The target is an HTH arsR-type domain-containing protein, with the sequence: MSDDIYEALSSLDPVLRHPTRFAIITLLIVSGPQTEGDISKKLRISGGPLSTHIKRLVEAGYVEAKKYPTLRGPRTYIIVTEKGVKAYHEYVSLLERIVDKARRAREKEEKK

The starting design is a 93-residue minibinder, with the sequence: NEEEEKKAIAVIILGLINSDSKLEQAFGIVMGAYEFDDPDEFEELTKEYREMSKEEQKKDALEQIEAIKNGKYDDEDAKEIAKAAEAIIKLDQ

The two are predicted to dock like this:
């Protein structure tokens, strides 16, 4: 039981484990495509650190930059990929399992 | 002040994990896994808060988010994460 918790923790996605990168991908999943400026304003992250986080997400294949036509001309948007959506849901599912295992372990201790 | 900061972070995590919002719950779990290697430490730091109502826990979490955001602990990583937590909360409104 406790070994399963440690194994689950060791399998955490190093890209998504950072709360800021998790928040970025969450925003993209919930709100759809966003420019880097949109993300910066919504998460209140300065441009340098944000660019580094986005680079990490791009390198993992979880997001990509695409040009889309708009009423104000072409704009570059950050968009979650199919791989990114899958990684996000697997990560959330794994975290839920870890929390559930910890709760069950605590309940067993209390019933001794 | 590092012990005080760790408790403030734990209070934020507790308020998010117990939120009715699935997004807040998920972010709180991510924060917890990032900030705490030892679940017993988290449980001990939140011992007095766990019996509070969800509304009281959320209020306390918001107060700690504001404090960290404004530089109470002089910790730039914590500031960034607190701002992200605030943004997640606003997404659900």
């Amino acid at each position: 039981m406790s070994d399963d918790i440690y194994e689950a923790l060791s399998s955490l996605d190093p890209v998504l484990r950072h709360p800021t990168r998790f928040a970025i991908i969450t925003l993209l999943i919930v709100s759809g495509p966003q420019t880097e400026g949109d993300i910066s304003k919504k998460l209140r992250i300065s441009g340098g650190p944000l660019s580094t986080h986005i680079k990490r997400l791009v390198e993992a294949g979880y997001v990509e930059a695409k040009k889309y036509p708009t009423l104000r001309g072409p704009r570059t948007y950050i968009i979650v990929t199919e791989k990114g959506v899958k990684a996000y849901h697997e990560y959330v599912s794994l975290l839920e399992r870890i929390v559930d295992k910890a709760r069950r372990a605590r309940e067993k201790e209390e019933k001794k | 002040n590092e012990e005080e900061e760790k408790k403030a972070i734990a209070v934020i995590i507790l308020g998010l994990i117990n939120s009715d919002s699935k997004l807040e719950q998920a972010f709180g779990i991510v924060m917890g896994a990032y900030e705490f290697d030892d679940p017993d430490e988290f449980e001990e730091l939140t011992k007095e808060y766990r019996e509070m109502s969800k509304e009281e826990q959320k209020k306390d979490a918001l107060e700690q988010i504001e404090a960290i955001k404004n530089g109470k602990y002089d910790d730039e990583d914590a500031k960034e994460i607190a701002k992200a937590a605030e943004a997640i909360i606003k997404l659900d409104q």

The site has a nonpolar middle, formed by target P19, F22, A23 and T26, with L95 nearby. Target R17, H18, T20, R44 and H53 supply polar groups around it, and the binder meets this surface mainly with helices 2 and 5. All structures and outcomes described here come from computation, and none is measured in an experiment.

The first round makes the substitution I81L in binder helix 5, and the variant is predicted to bind more weakly. I81 rests against target P19, whereas the leucine variant cannot be placed reliably on the target. The two side chains are equal in size, so the fit may depend on isoleucine branching closer to the backbone.

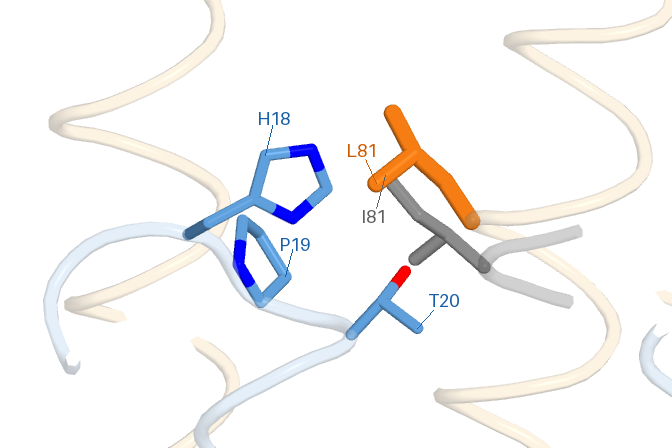
I81L is shown beside target H18, P19 and T20, with the old side chain in gray, the new one in orange and target residues in blue. These views use one predicted model apiece and draw its polar contacts as dashes; the discussion ignores those that don't recur across predictions.

With V30T in helix 2, the modelled interface improves greatly. Valine lies against target P19, F22 and L95, while threonine keeps P19, meets R17 and Y91, and forms a hydrogen bond to Y91. It offers nearly the shape of valine with a hydroxyl in place of a methyl group, and finding a partner for that hydroxyl probably explains the gain. This design becomes the baseline.

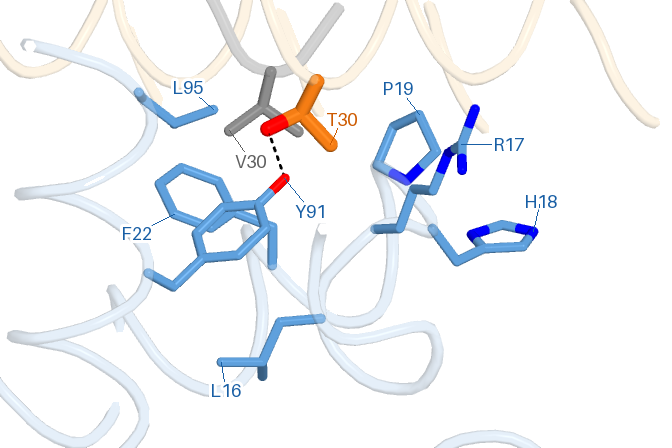
V30T is shown among target R17, P19, F22, Y91 and L95.

A84D and E86D, made together in helix 5, come out far behind in the prediction. Binder A84 lightly brushes target T20, A23 and L43, and E86 forms a salt bridge with target R44. The variant has no dependable binding geometry. A carboxylate may be costly in the largely nonpolar space at 84, or the shorter acid at 86 may reach R44 poorly.

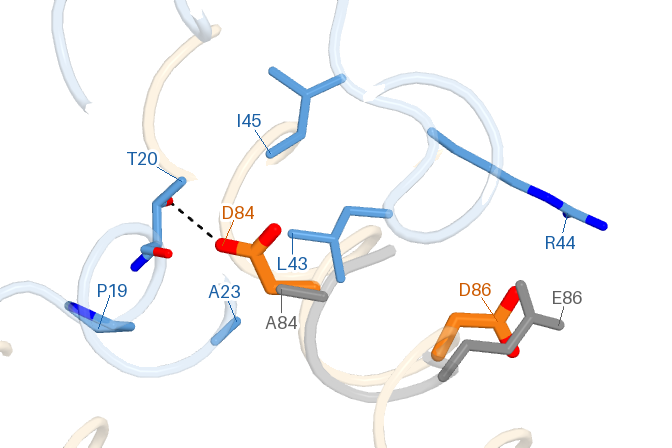
A84D and E86D are shown with target T20, A23, L43 and R44.

The pair I29V and P39L is predicted to bind more tightly. In helix 2, the smaller valine keeps target L95 but gives up V99. In helix 3, leucine reaches target L9 where proline has no lasting contact, while elsewhere binder A87 loses target L43. The new nonpolar contact is a plausible source of the gain, though neither substitution is tested alone. Both enter the baseline.

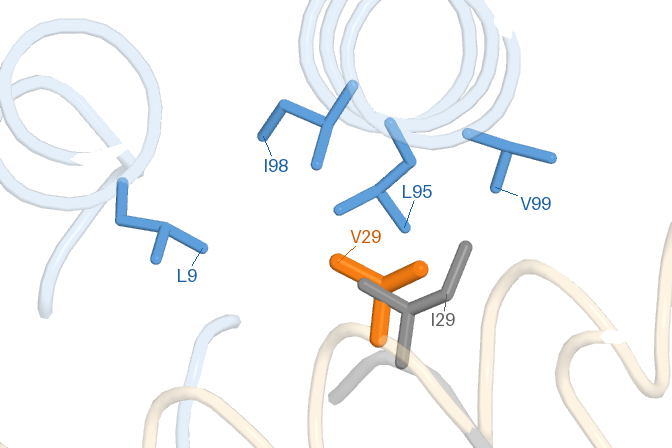
I29V is shown with target L95, I98 and V99.

When Y34T is combined with K83L, the modelled interface deteriorates sharply. In the baseline, Y34 of helix 2 covers target H18 and P19 and hydrogen-bonds to H18. Threonine keeps P19 and bonds instead to the backbone of target R17, and binder T30 loses its packing against target Y91. Leucine at 83 in helix 5 still lies along target R44, as lysine does, so the missing ring is the likelier cause.

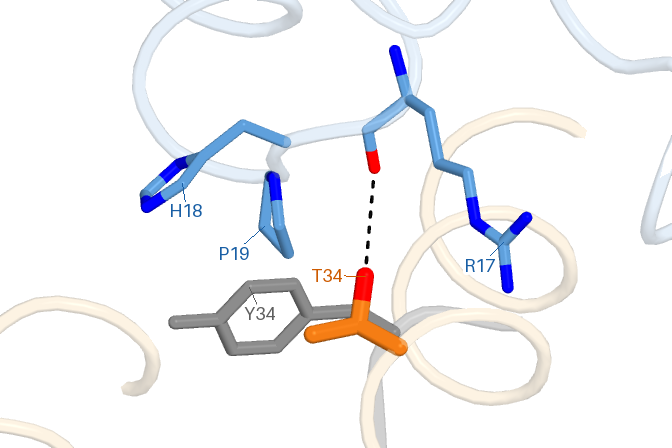
Y34T is shown beside target R17, H18 and P19.

M31F with Y34S, both in helix 2, is far inferior by the score. Phenylalanine makes fuller contact with target P19 than methionine does, but serine keeps only P19 and loses target H18. Binder L23 also leaves target F22, while A87 regains target L43. An aromatic ring at 31 apparently does not make up for one removed at 34.

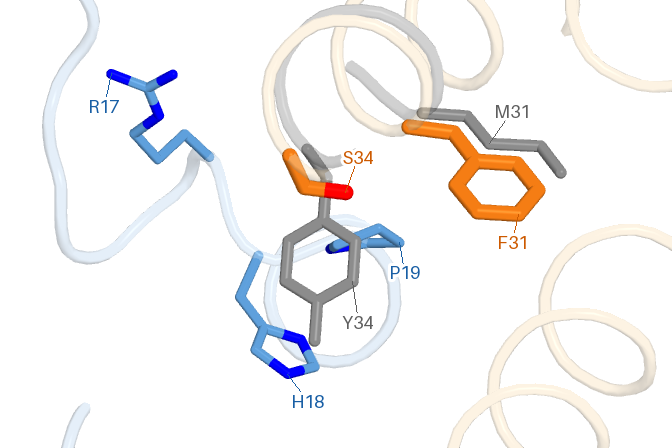
M31F and Y34S are shown with target R17, H18 and P19.

K83R on its own leaves predicted binding about the same. Arginine lies against target R44, as lysine does, and binder A87 recovers target L43, but the substitution also brings two positive charges close together. These effects may cancel, and the baseline keeps lysine.

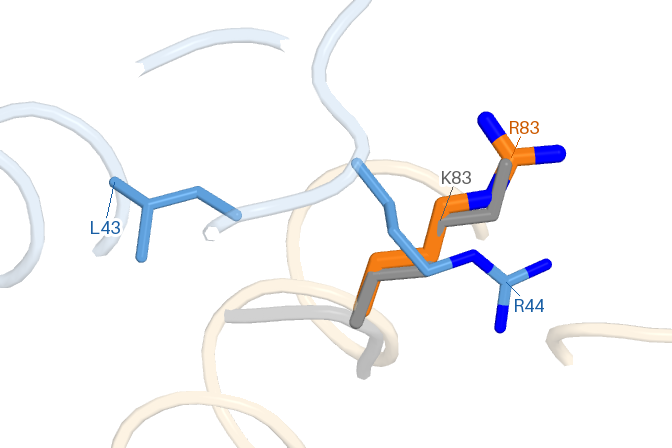
K83R is shown next to target L43 and R44.

The helix 2 substitution L23P is predicted to bind worse. Leucine sits against target F22 and T26, whereas proline only grazes F22. Proline also lacks the backbone NH used in helical hydrogen bonding, so lost packing and a disturbed helix could both contribute. The return of binder A87 to target L43 does not compensate.

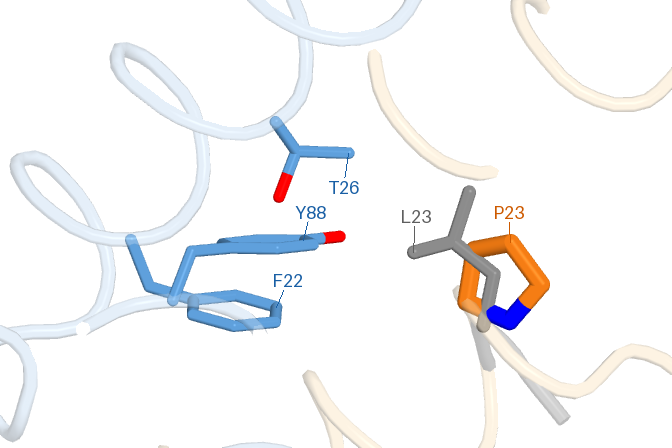
L23P is shown with target F22, T26 and Y88.

T30N together with Y34K falls far behind in the prediction. The original residues engage target R17, H18, P19 and Y91 between them, and without them the binder finds no convincing placement. Asparagine lacks threonine's compact branched shape, and lysine puts a positive charge near target R17 in place of a ring. Either change could be responsible.

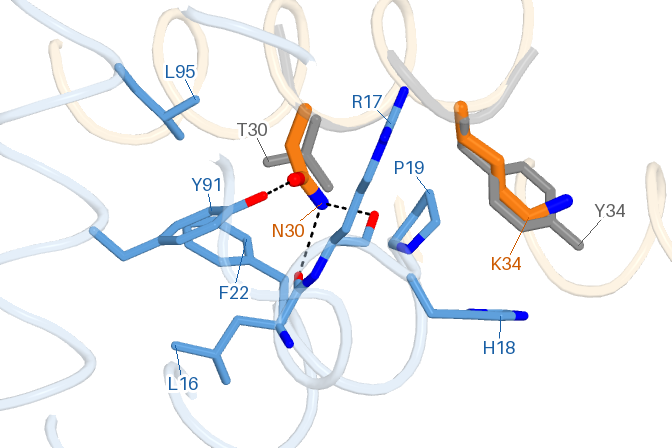
T30N and Y34K are shown among target R17, H18, P19 and Y91.

A round pairing K69M with E86R is about level with the baseline by the score. Methionine in helix 4 replaces a like charge near target R44 with a packing contact, while arginine at 86 forfeits the salt bridge to the same residue. The backbone of binder L39 gains a hydrogen bond to target Y6, and A87 meets target L43. Gains and losses plausibly offset each other, and neither substitution is kept.

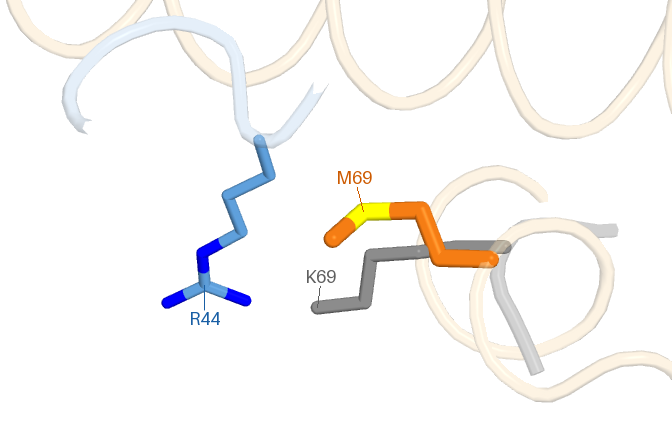
K69M is shown beside target R44.

With L23D and D77E, the design is predicted to bind much more weakly. Binder L23 contacts target F22 and T26, whereas D77 in helix 5 only skims target H18. The variant's placement is too uncertain to assign new contacts. Replacing a packed leucine with a charge seems more disruptive than lengthening a peripheral acid, but the two effects are not separated.

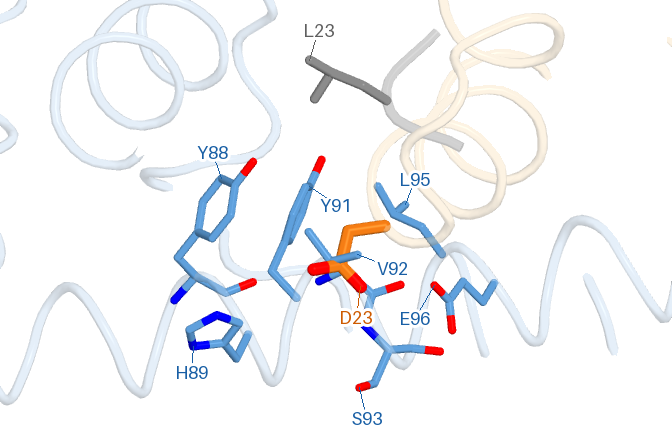
L23D is shown with the variant superimposed on the earlier design's pose, along with target Y88, Y91, V92 and L95.

K69A combined with K83R comes out ahead in the prediction. Alanine removes a positive charge near target R44 and scarcely contacts it. R83 now hydrogen-bonds to the R44 backbone despite their like charges, and binder N70 also bonds to R44. Binder A87 and L91 gain target L43 and T26, respectively. Since K83R alone changes little, K69A appears to make the difference, perhaps by letting R44 settle among these partners. Both substitutions join the baseline.

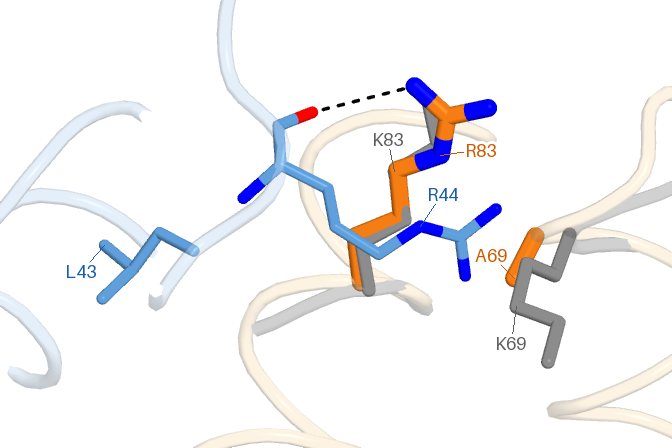
K69A and K83R are shown with target L43 and R44.

L39V makes no appreciable difference to predicted binding. Leucine touches target L9 and valine touches target M1 instead, so one nonpolar contact seems to stand in for another. Leucine stays.

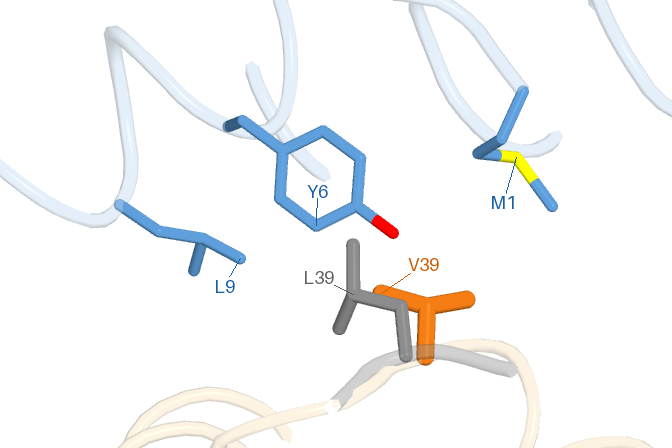
L39V is shown with target M1, Y6 and L9.

The design bearing R50Y and A84I is inferior by the score. R50 in helix 3 hardly reaches target R106, and tyrosine finds no stable partner. Isoleucine at 84 lies against target T20 and I45, and binder T30 gains target H18. However, binder E80 loses its hydrogen bond and packing with T20, and N70 loses its bond to target R44. The added bulk at 84 may displace useful polar contacts.

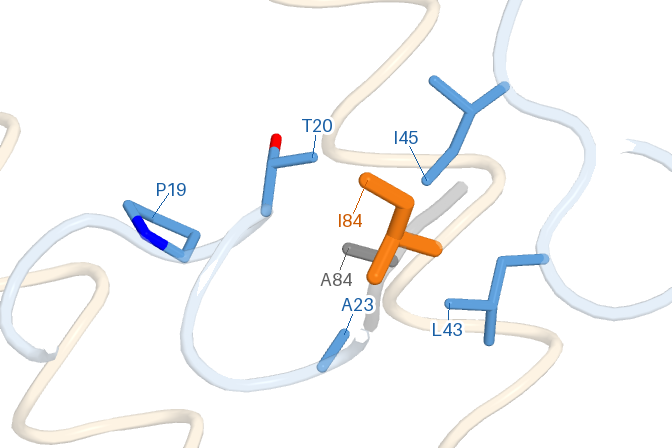
A84I is shown among target T20, A23, L43 and I45.

L39N with I88R is predicted to bind far worse. Binder L39 contacts target L9, and I88 of helix 5 nestles among target F22, A23 and T26. No well-defined complex emerges for the variant. Burying a long, charged arginine in the nonpolar middle is a likely cause, although the polar residue at 39 may contribute.

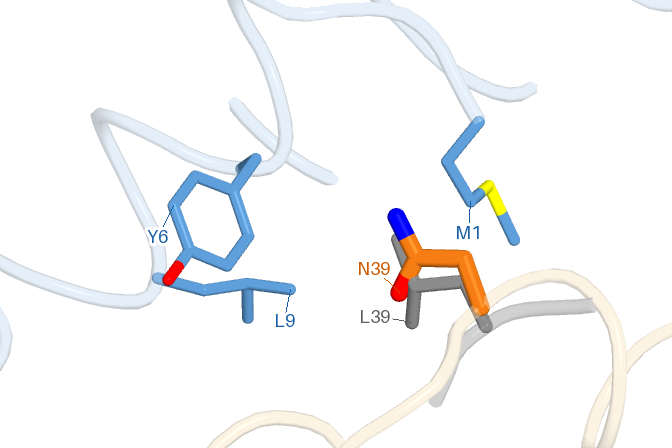
L39N is shown with the variant superimposed on the earlier design's pose, along with target M1, Y6 and L9.

Under F27L and R83V, the modelled interface deteriorates greatly. F27 in helix 2 spans target P19 and F22, but leucine reaches only F22. Valine still touches target R44 but cannot make arginine's hydrogen bond to its backbone. Binder N70, I88 and L91 lose target R44, F22 and T26, respectively. New contacts from binder K22, M31 and Y34 to target E96, P19 and H18 apparently do not offset these losses, and the baseline stands.

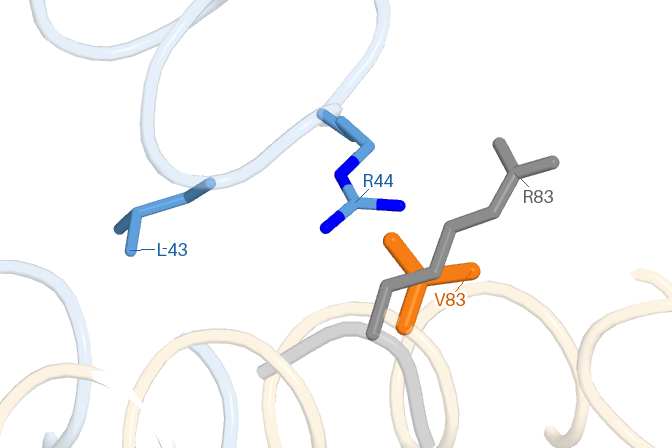
R83V is shown beside target L43 and R44.

The best design carries I29V, T30 from V30T, P39L, K69A and K83R, and is predicted to bind far more tightly than the start. Its sequence is: NEEEEKKAIAVIILGLINSDSKLEQAFGVTMGAYEFDDLDEFEELTKEYREMSKEEQKKDALEQIEAIANGKYDDEDAKEIARAAEAIIKLDQ

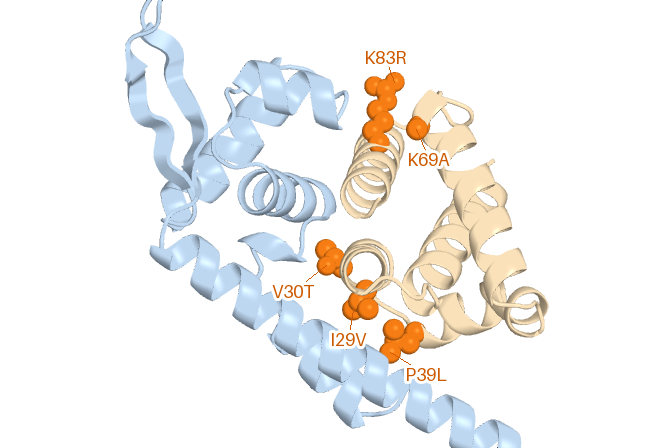
The whole final complex is shown with the target in pale blue, the binder in pale orange and the side chains that differ from the start as orange spheres.

Against this target, the predictions favor a binder that covers target P19, F22, A23 and T26 with well-fitted nonpolar side chains, here L23, F27, I81 and I88. Beside that patch they favor threonine at binder position 30, bonding to target Y91, which is the clearest single gain. Tyrosine appears preferred at 34, although it is only ever replaced alongside another substitution. Position 39 accepts either leucine or valine against the target's N-terminal region.

On the polar side, the predictions favor a small residue at binder position 84, with E80 free to bond to target T20 and H53. Around target R44, they favor alanine at binder position 69, hydrogen bonds from N70 and R83, and a salt bridge from E86. The changes to avoid, several of them inferred from paired substitutions, are proline at 23, leucine at 27 or 81, loss of the ring at 34, bulk at 84, and charge at 23, 84 or 88.